# An antibody Fv against a bacterial HTH domain protein

Target, an HTH domain protein from the Terrabacteria group: MNVGLNKTEKKVIELLIENPSMTSIELSEKIGVTKRTIERAFKSLQEKEMIERIGSKRDVNWIVAR

Starting Fv: VH: QVQLLESGGGLVQPGRSLRLSCAASGFTSNIRFDHWVRQPPGKGLEWVSGSFAVVGYSVYADSVKGRFTISRDSAKNSLHLQMNSLRVEDTALYYCAKNGRSPGSKSPRGRTMDIWGQGTMVTVSS VL: AIRMTQSPSSLSASVGDRVTITCRASQSIGRSVNWYQQKPGKAPNLLIYAAGGLQSGVPSRFSGSGSGTDFTLTISSLQPEDFATYYCQQDFRGPETFGGGTKVEIK

Predicted starting complex, target first:
């Protein structure tokens, strides 16, 4: 699946490769967008099967898989 | 059935370059060859590099950073490793490996390596 | 880079034995550990993903457990085809890293 990613989605992936535990707040601050924009990017990346949620509900890490 | 085949290894002097290739055959649409892994003779596995093709982002082991470049040829469905400034300690069997994630799977696979090639031998000596 | 320390580096065991191999990460990595088996002259095979998930086609005598920094691969009843070298690998953070390996030999 090689669908286009927007600028925010690409930056989210790059940051998660370096730190899979980053929160939506931390990502929003680093990228310079709203938390809601980050949450939409997460949803989109999951639907595109680019990131996987690994861990328990309390110790979630977002692993870039593709 | 996906199969991976590495090529481009050989005997070279220190300071020289080699370019390794990894070709995939079988059902290859949406297949990503994300990894190069090496194994010096009689020693353990060492992860070398990985490519996140969709974002154009690459990661390297510290031992090769600045000397090796991973790249992907989407048209040929092949993965490459350009190895510059080779050293004796780069002597190893070099594998390419496919990320284990299956499209549509609900079972998280992270960045596993589920299919490996047979390897191509790189020997760096005077 | 995250260091993965495997122990023991080698062990001798008999067919039917329960074998336990451990891997320790230099920082907490959640459950982002995978295990591989490698027989001489062959490429590695994936056994366990995400600390405890069993890869398709892998016998149920193989199991994995752990989270955080300490992880275990267990073979409940060693078979002749299980004499091999085993590696853990973290995929939490790039660059990815393998443990040093554990060679399982026949006693």
């Amino acid at each position: 699946m090689n669908v286009g990613l927007n600028k925010t989605e690409k930056k989210v992936i790059e940051l998660l490769i370096e730190n899979p535990s980053m929160t939506s707040i931390e990502l929003s601050e680093k990228i310079g967008v709203t938390k809601r924009t980050i949450e939409r990017a997460f949803k989109s990346l999951q639907e595109k099967e680019m990131i996987e949620r690994i861990g328990s509900k309390r110790d979630v890490n977002w692993i870039v898989a593709r | 059935q996906v199969q991976l085949l590495e090529s481009g290894g050989g005997l070279v002097q220190p300071g020289r370059s080699l370019r390794l290739s990894c070709a995939a055959s079988g059902f290859t649409s949406n297949i990503r060859f994300d990894h190069w892994v090496r194994q010096p003779p009689g020693k353990g596995l060492e992860w070398v590099s990985g490519s996140f093709a969709v974002v154009g982002y690459s990661v390297y082991a510290d031992s090769v950073k600045g000397r090796f470049t991973i790249s992907r040829d989407s048209a040929k469905n092949s993965l490459h490793l350009q190895m510059n400034s080779l050293r004796v300690e780069d002597t190893a069997l070099y594998y390419c490996a496919k990320n284990g994630r299956s499209p549509g799977s609900k079972s998280p696979r992270g960045r596993t390596m589920d299919i490996w090639g047979q390897g191509t031998m790189v020997t760096v000596s005077s | 880079a995250i260091r993965m320390t495997q122990s023991p580096s080698s062990l001798s065991a008999s067919v039917g034995d329960r074998v336990t191999i451990t891997c320790r990460a230099s920082q907490s990595i959640g459950r982002s550990v995978n295990w591989y088996q490698q027989k001489p002259g062959k490429a590695p095979n994936l056994l366990i993903y995400a600390a405890g998930g069993l890869q398709s086609g892998v016998p149920s005598r193989f199991s994995g457990s752990g989270s955080g920094t300490d992880f275990t691969l267990t073979i409940s009843s060693l078979q002749p085809e299980d004499f091999a070298t085993y590696y853990c690998q973290q995929d939490f953070r790039g660059p990815e890293t393998f443990g040093g390996g554990t060679k399982v030999e026949i006693k």

The site combined a helical face (K10, I13, E14, I17, E18), strands (including E52, I54, N61 and V64) and loops (including L5, P20, E49, M50 and R66). Target residues appear without a prefix, while H: and L: mark the binder's heavy and light chains, each numbered sequentially. Every structure, gain and loss described here was computed rather than measured.

## 1. H:N99R/H:G104H

In the starting design, the first lead, H:N99 hydrogen-bonded to the A65 backbone, and the H:G104 backbone to E49. The predicted effect on binding was a probable impairment. No reliable pose emerged, leaving the cause unclear.

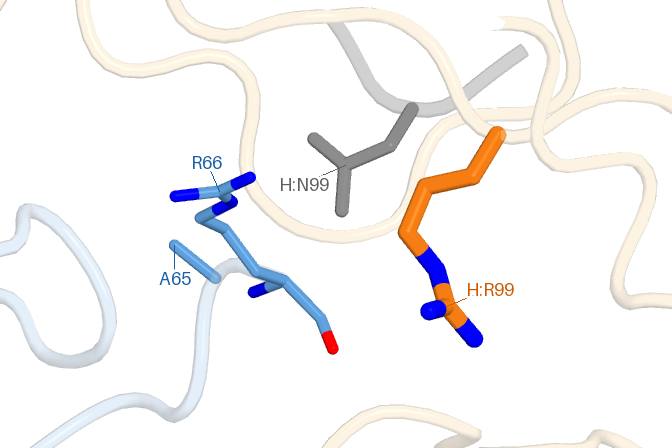
H:N99R beside A65 and R66, with the old side chain gray, the new one orange and target residues blue. Throughout, dashed lines are the polar contacts of just the one model drawn; the text goes by what most predictions agree on, which may be fewer bonds.

## 2. H:F52M/H:V54L/H:R111Q

H:F52 lay against I17 and V64, H:V54 touched L5 and M50, and H:R111 hydrogen-bonded to the V64 backbone. In silico, the swaps lowered affinity. The complex could not be modelled with confidence, so no particular contact could be blamed.

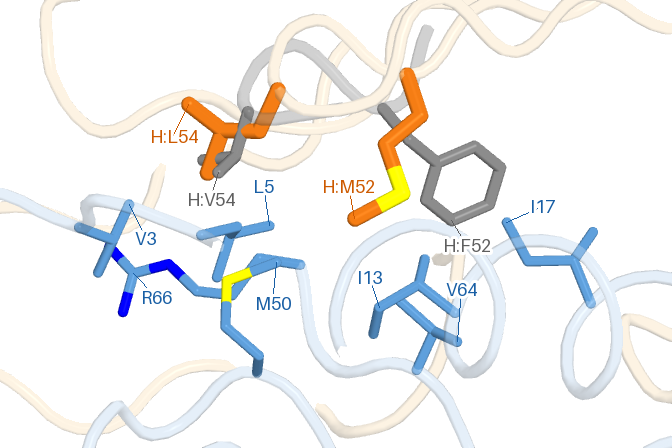
H:V54L and H:F52M with L5, I13, I17, M50 and V64.

## 3. H:V54I/H:R109L

H:V54 rested on L5 and M50, while H:R109 made a backbone hydrogen bond to E52. Relative to the current lead, the pair seemed to favor complex formation in the model, and both swaps were kept.

In a shifted pose, H:I54 touched V3 and L5. H:L109 retained the backbone bond and lay along E49, M50, I51 and E52. The added nonpolar packing may have outweighed a lost salt bridge between H:R101 and E52.

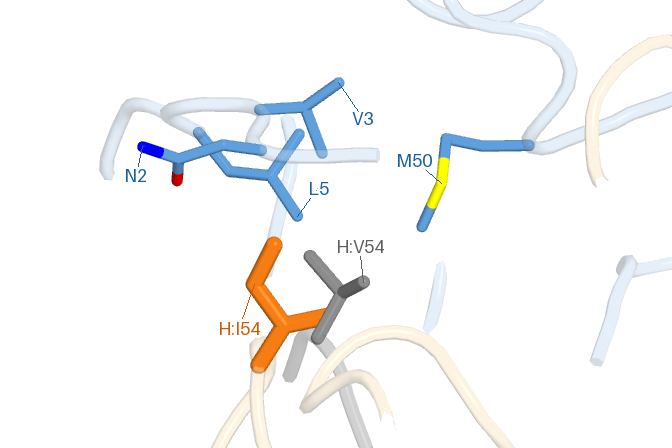
H:V54I with V3, L5 and M50.

## 4. H:F33R/L:F92N

H:F33 shared a backbone hydrogen bond with R66, and L:F92 sat against P20 and N61. Predicted recognition was poorer than in the current lead.

The pose moved: H:R33 bonded to the V64 backbone, and L:N92 only grazed the target. The lost aromatic packing plausibly hurt, as may the approach of H:R32 to the like-charged R66.

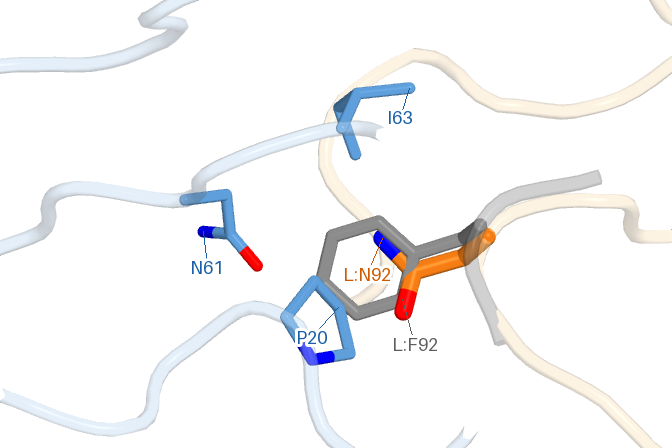
L:F92N with P20, N61 and I63.

## 5. H:N30H/L:G30V

Neither original residue had a steady target contact. Computed affinity improved, and this variant became the lead.

H:H30 still made no lasting contact, but L:V30 reached target I54, and L:R31 gained a salt bridge to E52. Covering a hydrophobic strand residue with valine was a plausible benefit, although the swaps were not tested separately.

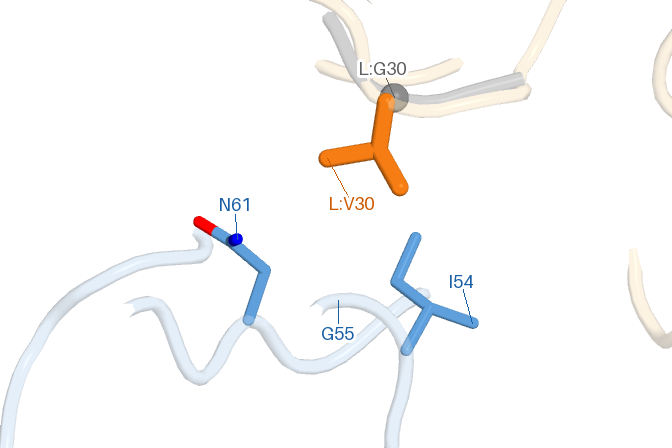
L:G30V with I54, G55 and N61.

## 6. H:I31R/L:R93E

H:I31 had no steady partner, whereas L:R93 lay against E18 and P20 and hydrogen-bonded to the E18 backbone. The prediction was a severe impairment.

H:R31 reached V3, but L:E93 kept only the P20 contact. Glutamate cannot donate arginine's hydrogen bond, and its charge may have been unwelcome near E18.

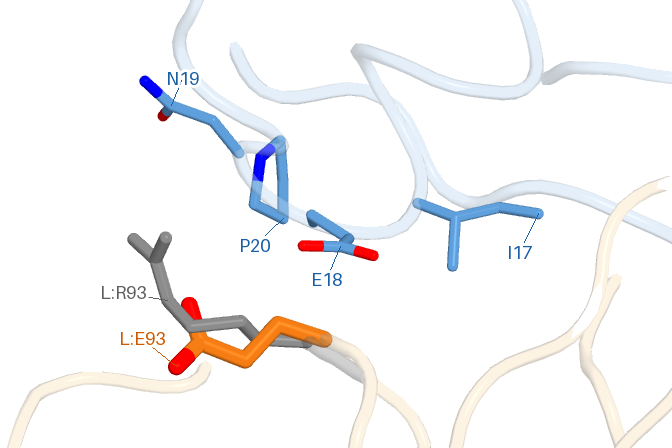
L:R93E with I17, E18, N19 and P20.

## 7. H:V59R/L:G94L

H:V59 brushed I17 and E18, and L:G94 made a backbone-to-backbone hydrogen bond with I17. In silico, affinity fell.

H:R59 formed a salt bridge to E18, while L:L94 touched I17 but lost the hydrogen bond. Glycine may have permitted a close backbone approach worth more than the new contacts.

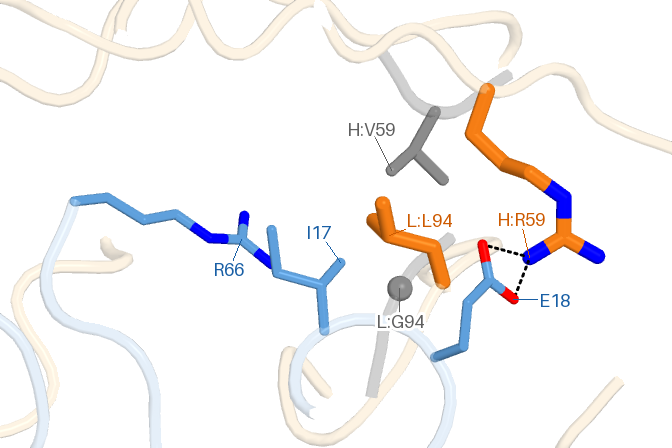
L:G94L and H:V59R with I17, E18 and R66.

## 8. H:G104N/H:S107R/L:F92Y

The H:G104 backbone bonded to E49, H:S107 had no stable contact, and L:F92 touched P20, I54 and N61. Modelled complex formation appeared more favorable than with the current lead, and all three swaps were carried forward.

H:N104 preserved the backbone bond, and H:R107 remained unengaged. L:Y92 kept the ring against P20 and N61 and added a hydrogen bond to N61. H:R101 also gained a salt bridge to E49 and moved away from R66. Any of these polar changes could have helped.

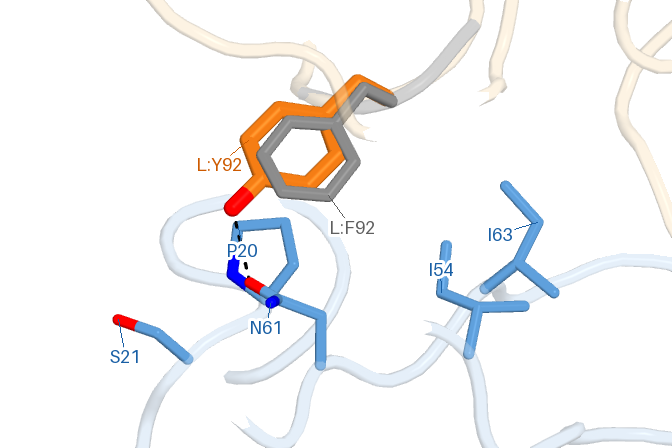
L:F92Y with P20, I54 and N61.

## 9. H:N99S/L:S32V

H:N99 now only skimmed R66, as L:S32 did I54 and I63. Recognition of the target was predicted to be poorer than in the current lead.

H:S99 settled against R66 and L:V32 against I63. However, the backbone bonds from H:F33 to R66 and H:N104 to E49 disappeared, perhaps costing more than the packing returned.

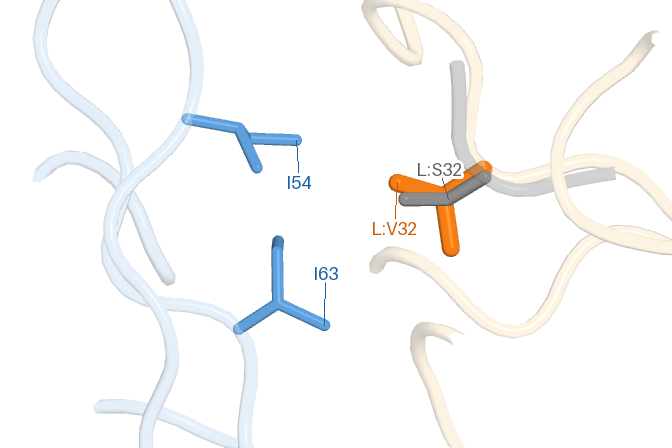
L:S32V with I54 and I63.

## 10. H:V55I/H:N99D

H:V55 rested on K10 and I13, and H:N99 lightly touched R66. Expected affinity after the swaps was reduced.

H:I55 kept the same partners, and H:D99 lay against R66 without forming a salt bridge. The contacts did not explain the decline.

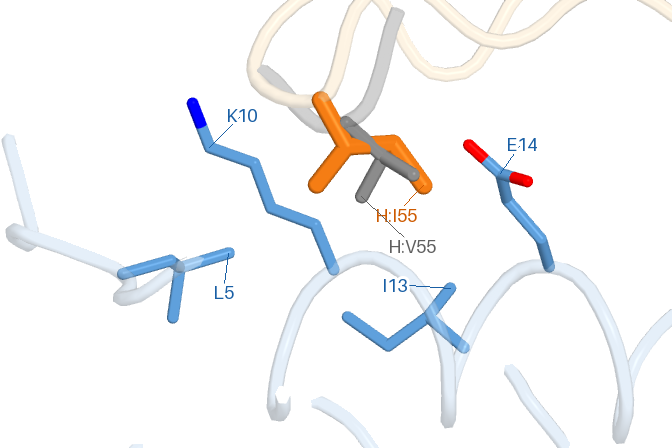
H:V55I with L5, K10, I13 and E14.

## 11. H:I54V/L:D91A/L:R93Y

H:I54 touched V3 and L5, L:D91 grazed I63, and L:R93 engaged E18 and P20. The computed result was a large probable impairment.

H:V54 kept both partners and added M50, while L:A91 remained peripheral. L:Y93 touched E18 but lost P20 and the bond to the E18 backbone. That bond was again a suspect, though the H:F33 and H:N104 backbone bonds also vanished.

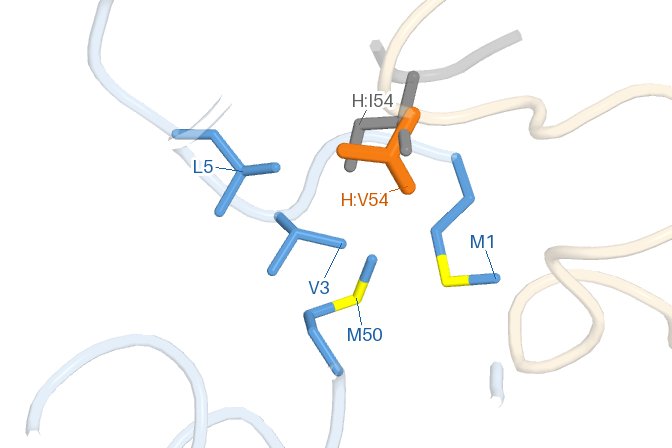
H:I54V with V3, L5 and M50.

## 12. H:Y57R/H:G110N

H:Y57 spanned E14, I17 and E18, hydrogen-bonding to the last, while H:G110 skirted I63, A65 and R66. In silico, affinity dropped sharply.

H:R57 touched only E14, and H:N110 stayed marginal. Despite the nearby glutamates, a positive charge apparently could not replace tyrosine's broad ring and hydroxyl, although the glycine swap may also have contributed.

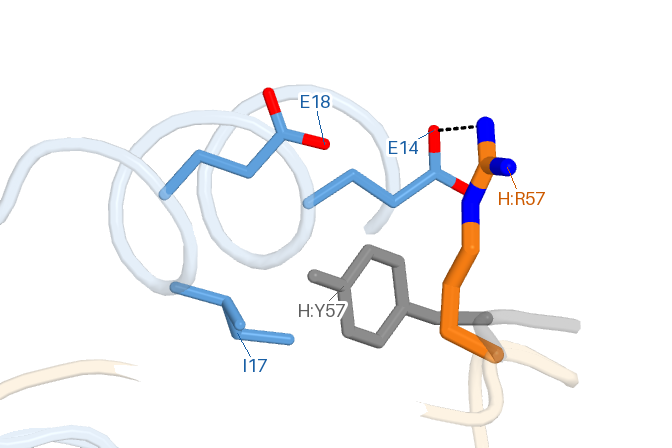
H:Y57R with E14, I17 and E18.

## 13. L:Y92F/L:R93I

Both original residues touched P20, with L:Y92 hydrogen-bonded to N61 and L:R93 to the E18 backbone. Against the current lead, the model strongly disfavored complex formation.

L:F92 and L:I93 preserved the packing, and the phenylalanine added I54, but both hydrogen bonds were gone. Nonpolar contact alone seemed insufficient here.

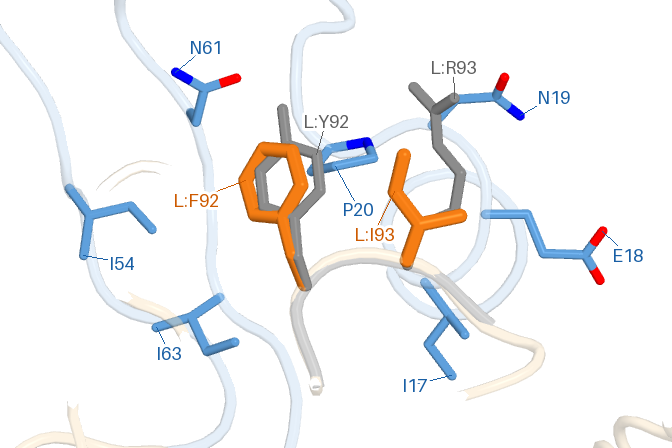
L:Y92F and L:R93I with E18, P20, I54 and N61.

## 14. H:F52L/L:D91S

H:F52 nestled among I13, M50 and V64, and L:D91 brushed I63. In this variant, predicted recognition fell below that of the current lead.

H:L52 made only glancing contacts, and L:S91 had no steady partner. Leucine was probably too small to span this hydrophobic patch.

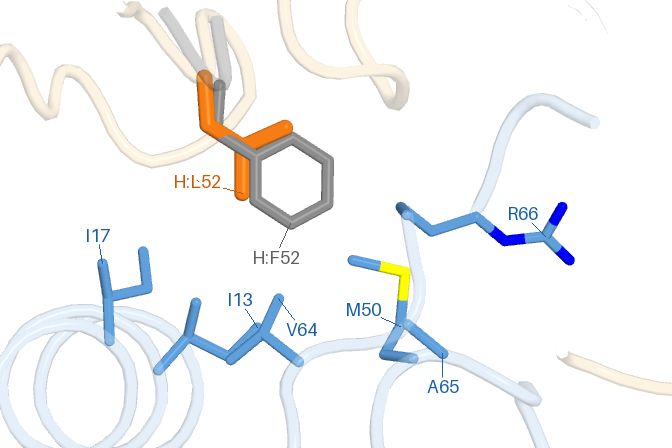
H:F52L with I13, I17, M50 and V64.

## 15. L:R31I/L:S32R

Both residues lay at the fringe of I54 and I63, with L:R31 also grazing E52. Predicted affinity was greatly reduced.

L:I31 lost contact, while L:R32 pressed against I54 and I63. The H:F33 and H:N104 backbone bonds broke, suggesting that added bulk here disturbed the heavy chain's fit.

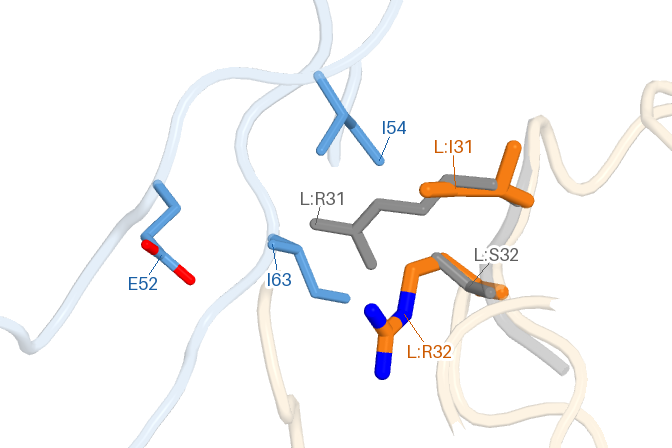
L:S32R and L:R31I with E52, I54 and I63.

## 16. H:H30N/L:R31T/L:S32E

H:H30 had no steady contact, L:R31 skimmed E52, I54 and I63, and L:S32 the latter two. The modelled effect was a probable impairment.

H:N30 stayed unengaged, L:T31 grazed R66, and L:E32 touched I54 and I63 and formed a salt bridge to R66. Yet the same two heavy-chain backbone bonds were lost, as in every variant that enlarged L:S32, which may explain the result.

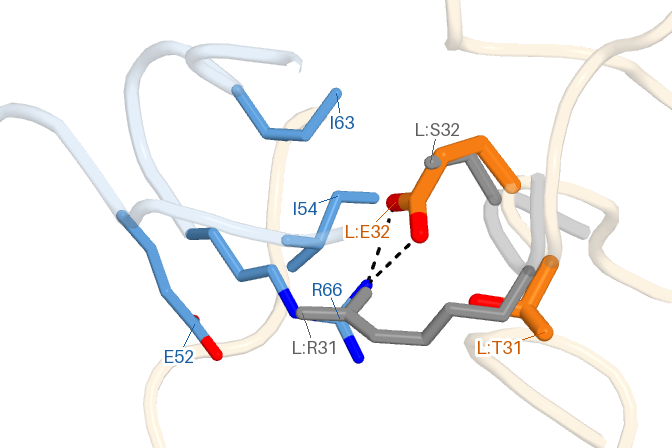
L:S32E and L:R31T with E52, I54, I63 and R66.

## The final design and what the target favors

Variant 8 was the best design overall, with a confidently modelled interface and far better predicted binding than the start. It carried H:N30H/H:V54I/H:G104N/H:S107R/H:R109L and L:G30V/L:F92Y.

Final Fv: VH: QVQLLESGGGLVQPGRSLRLSCAASGFTSHIRFDHWVRQPPGKGLEWVSGSFAIVGYSVYADSVKGRFTISRDSAKNSLHLQMNSLRVEDTALYYCAKNGRSPNSKRPLGRTMDIWGQGTMVTVSS VL: AIRMTQSPSSLSASVGDRVTITCRASQSIVRSVNWYQQKPGKAPNLLIYAAGGLQSGVPSRFSGSGSGTDFTLTISSLQPEDFATYYCQQDYRGPETFGGGTKVEIK

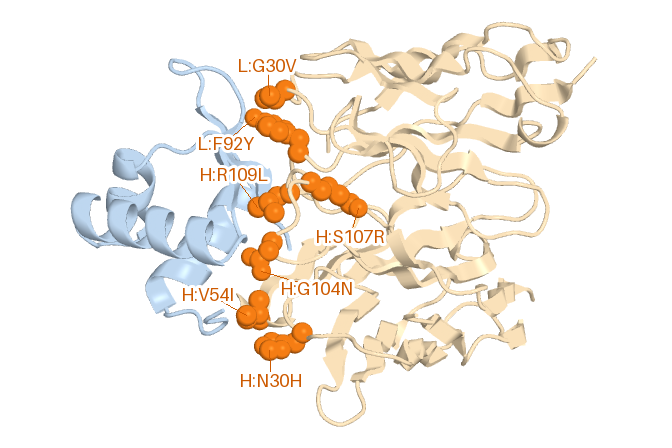
The final complex, with the target pale blue, the binder pale orange and side chains that differ from the start as orange spheres.

Because swaps came in groups, preferences at single positions are inferences. The predictions favored aromatic rings at H:52, against I13, M50 and V64, and at H:57, where tyrosine also bonded to E18. Branched aliphatic side chains suited H:54 by V3 and L5, H:55 by K10 and I13, H:109 along E49 to E52, and L:30 on I54.

In the light chain's third CDR, they favored tyrosine at L:92 to bond with N61, arginine at L:93 to reach the E18 backbone, and glycine at L:94 beside I17. Every variant that replaced L:R93 was predicted to bind far more weakly.

The predictions argued against enlarging L:S32, replacing H:N99, or trading hydrogen bonds to E18, I17, E49 and R66 for extra packing or a new salt bridge.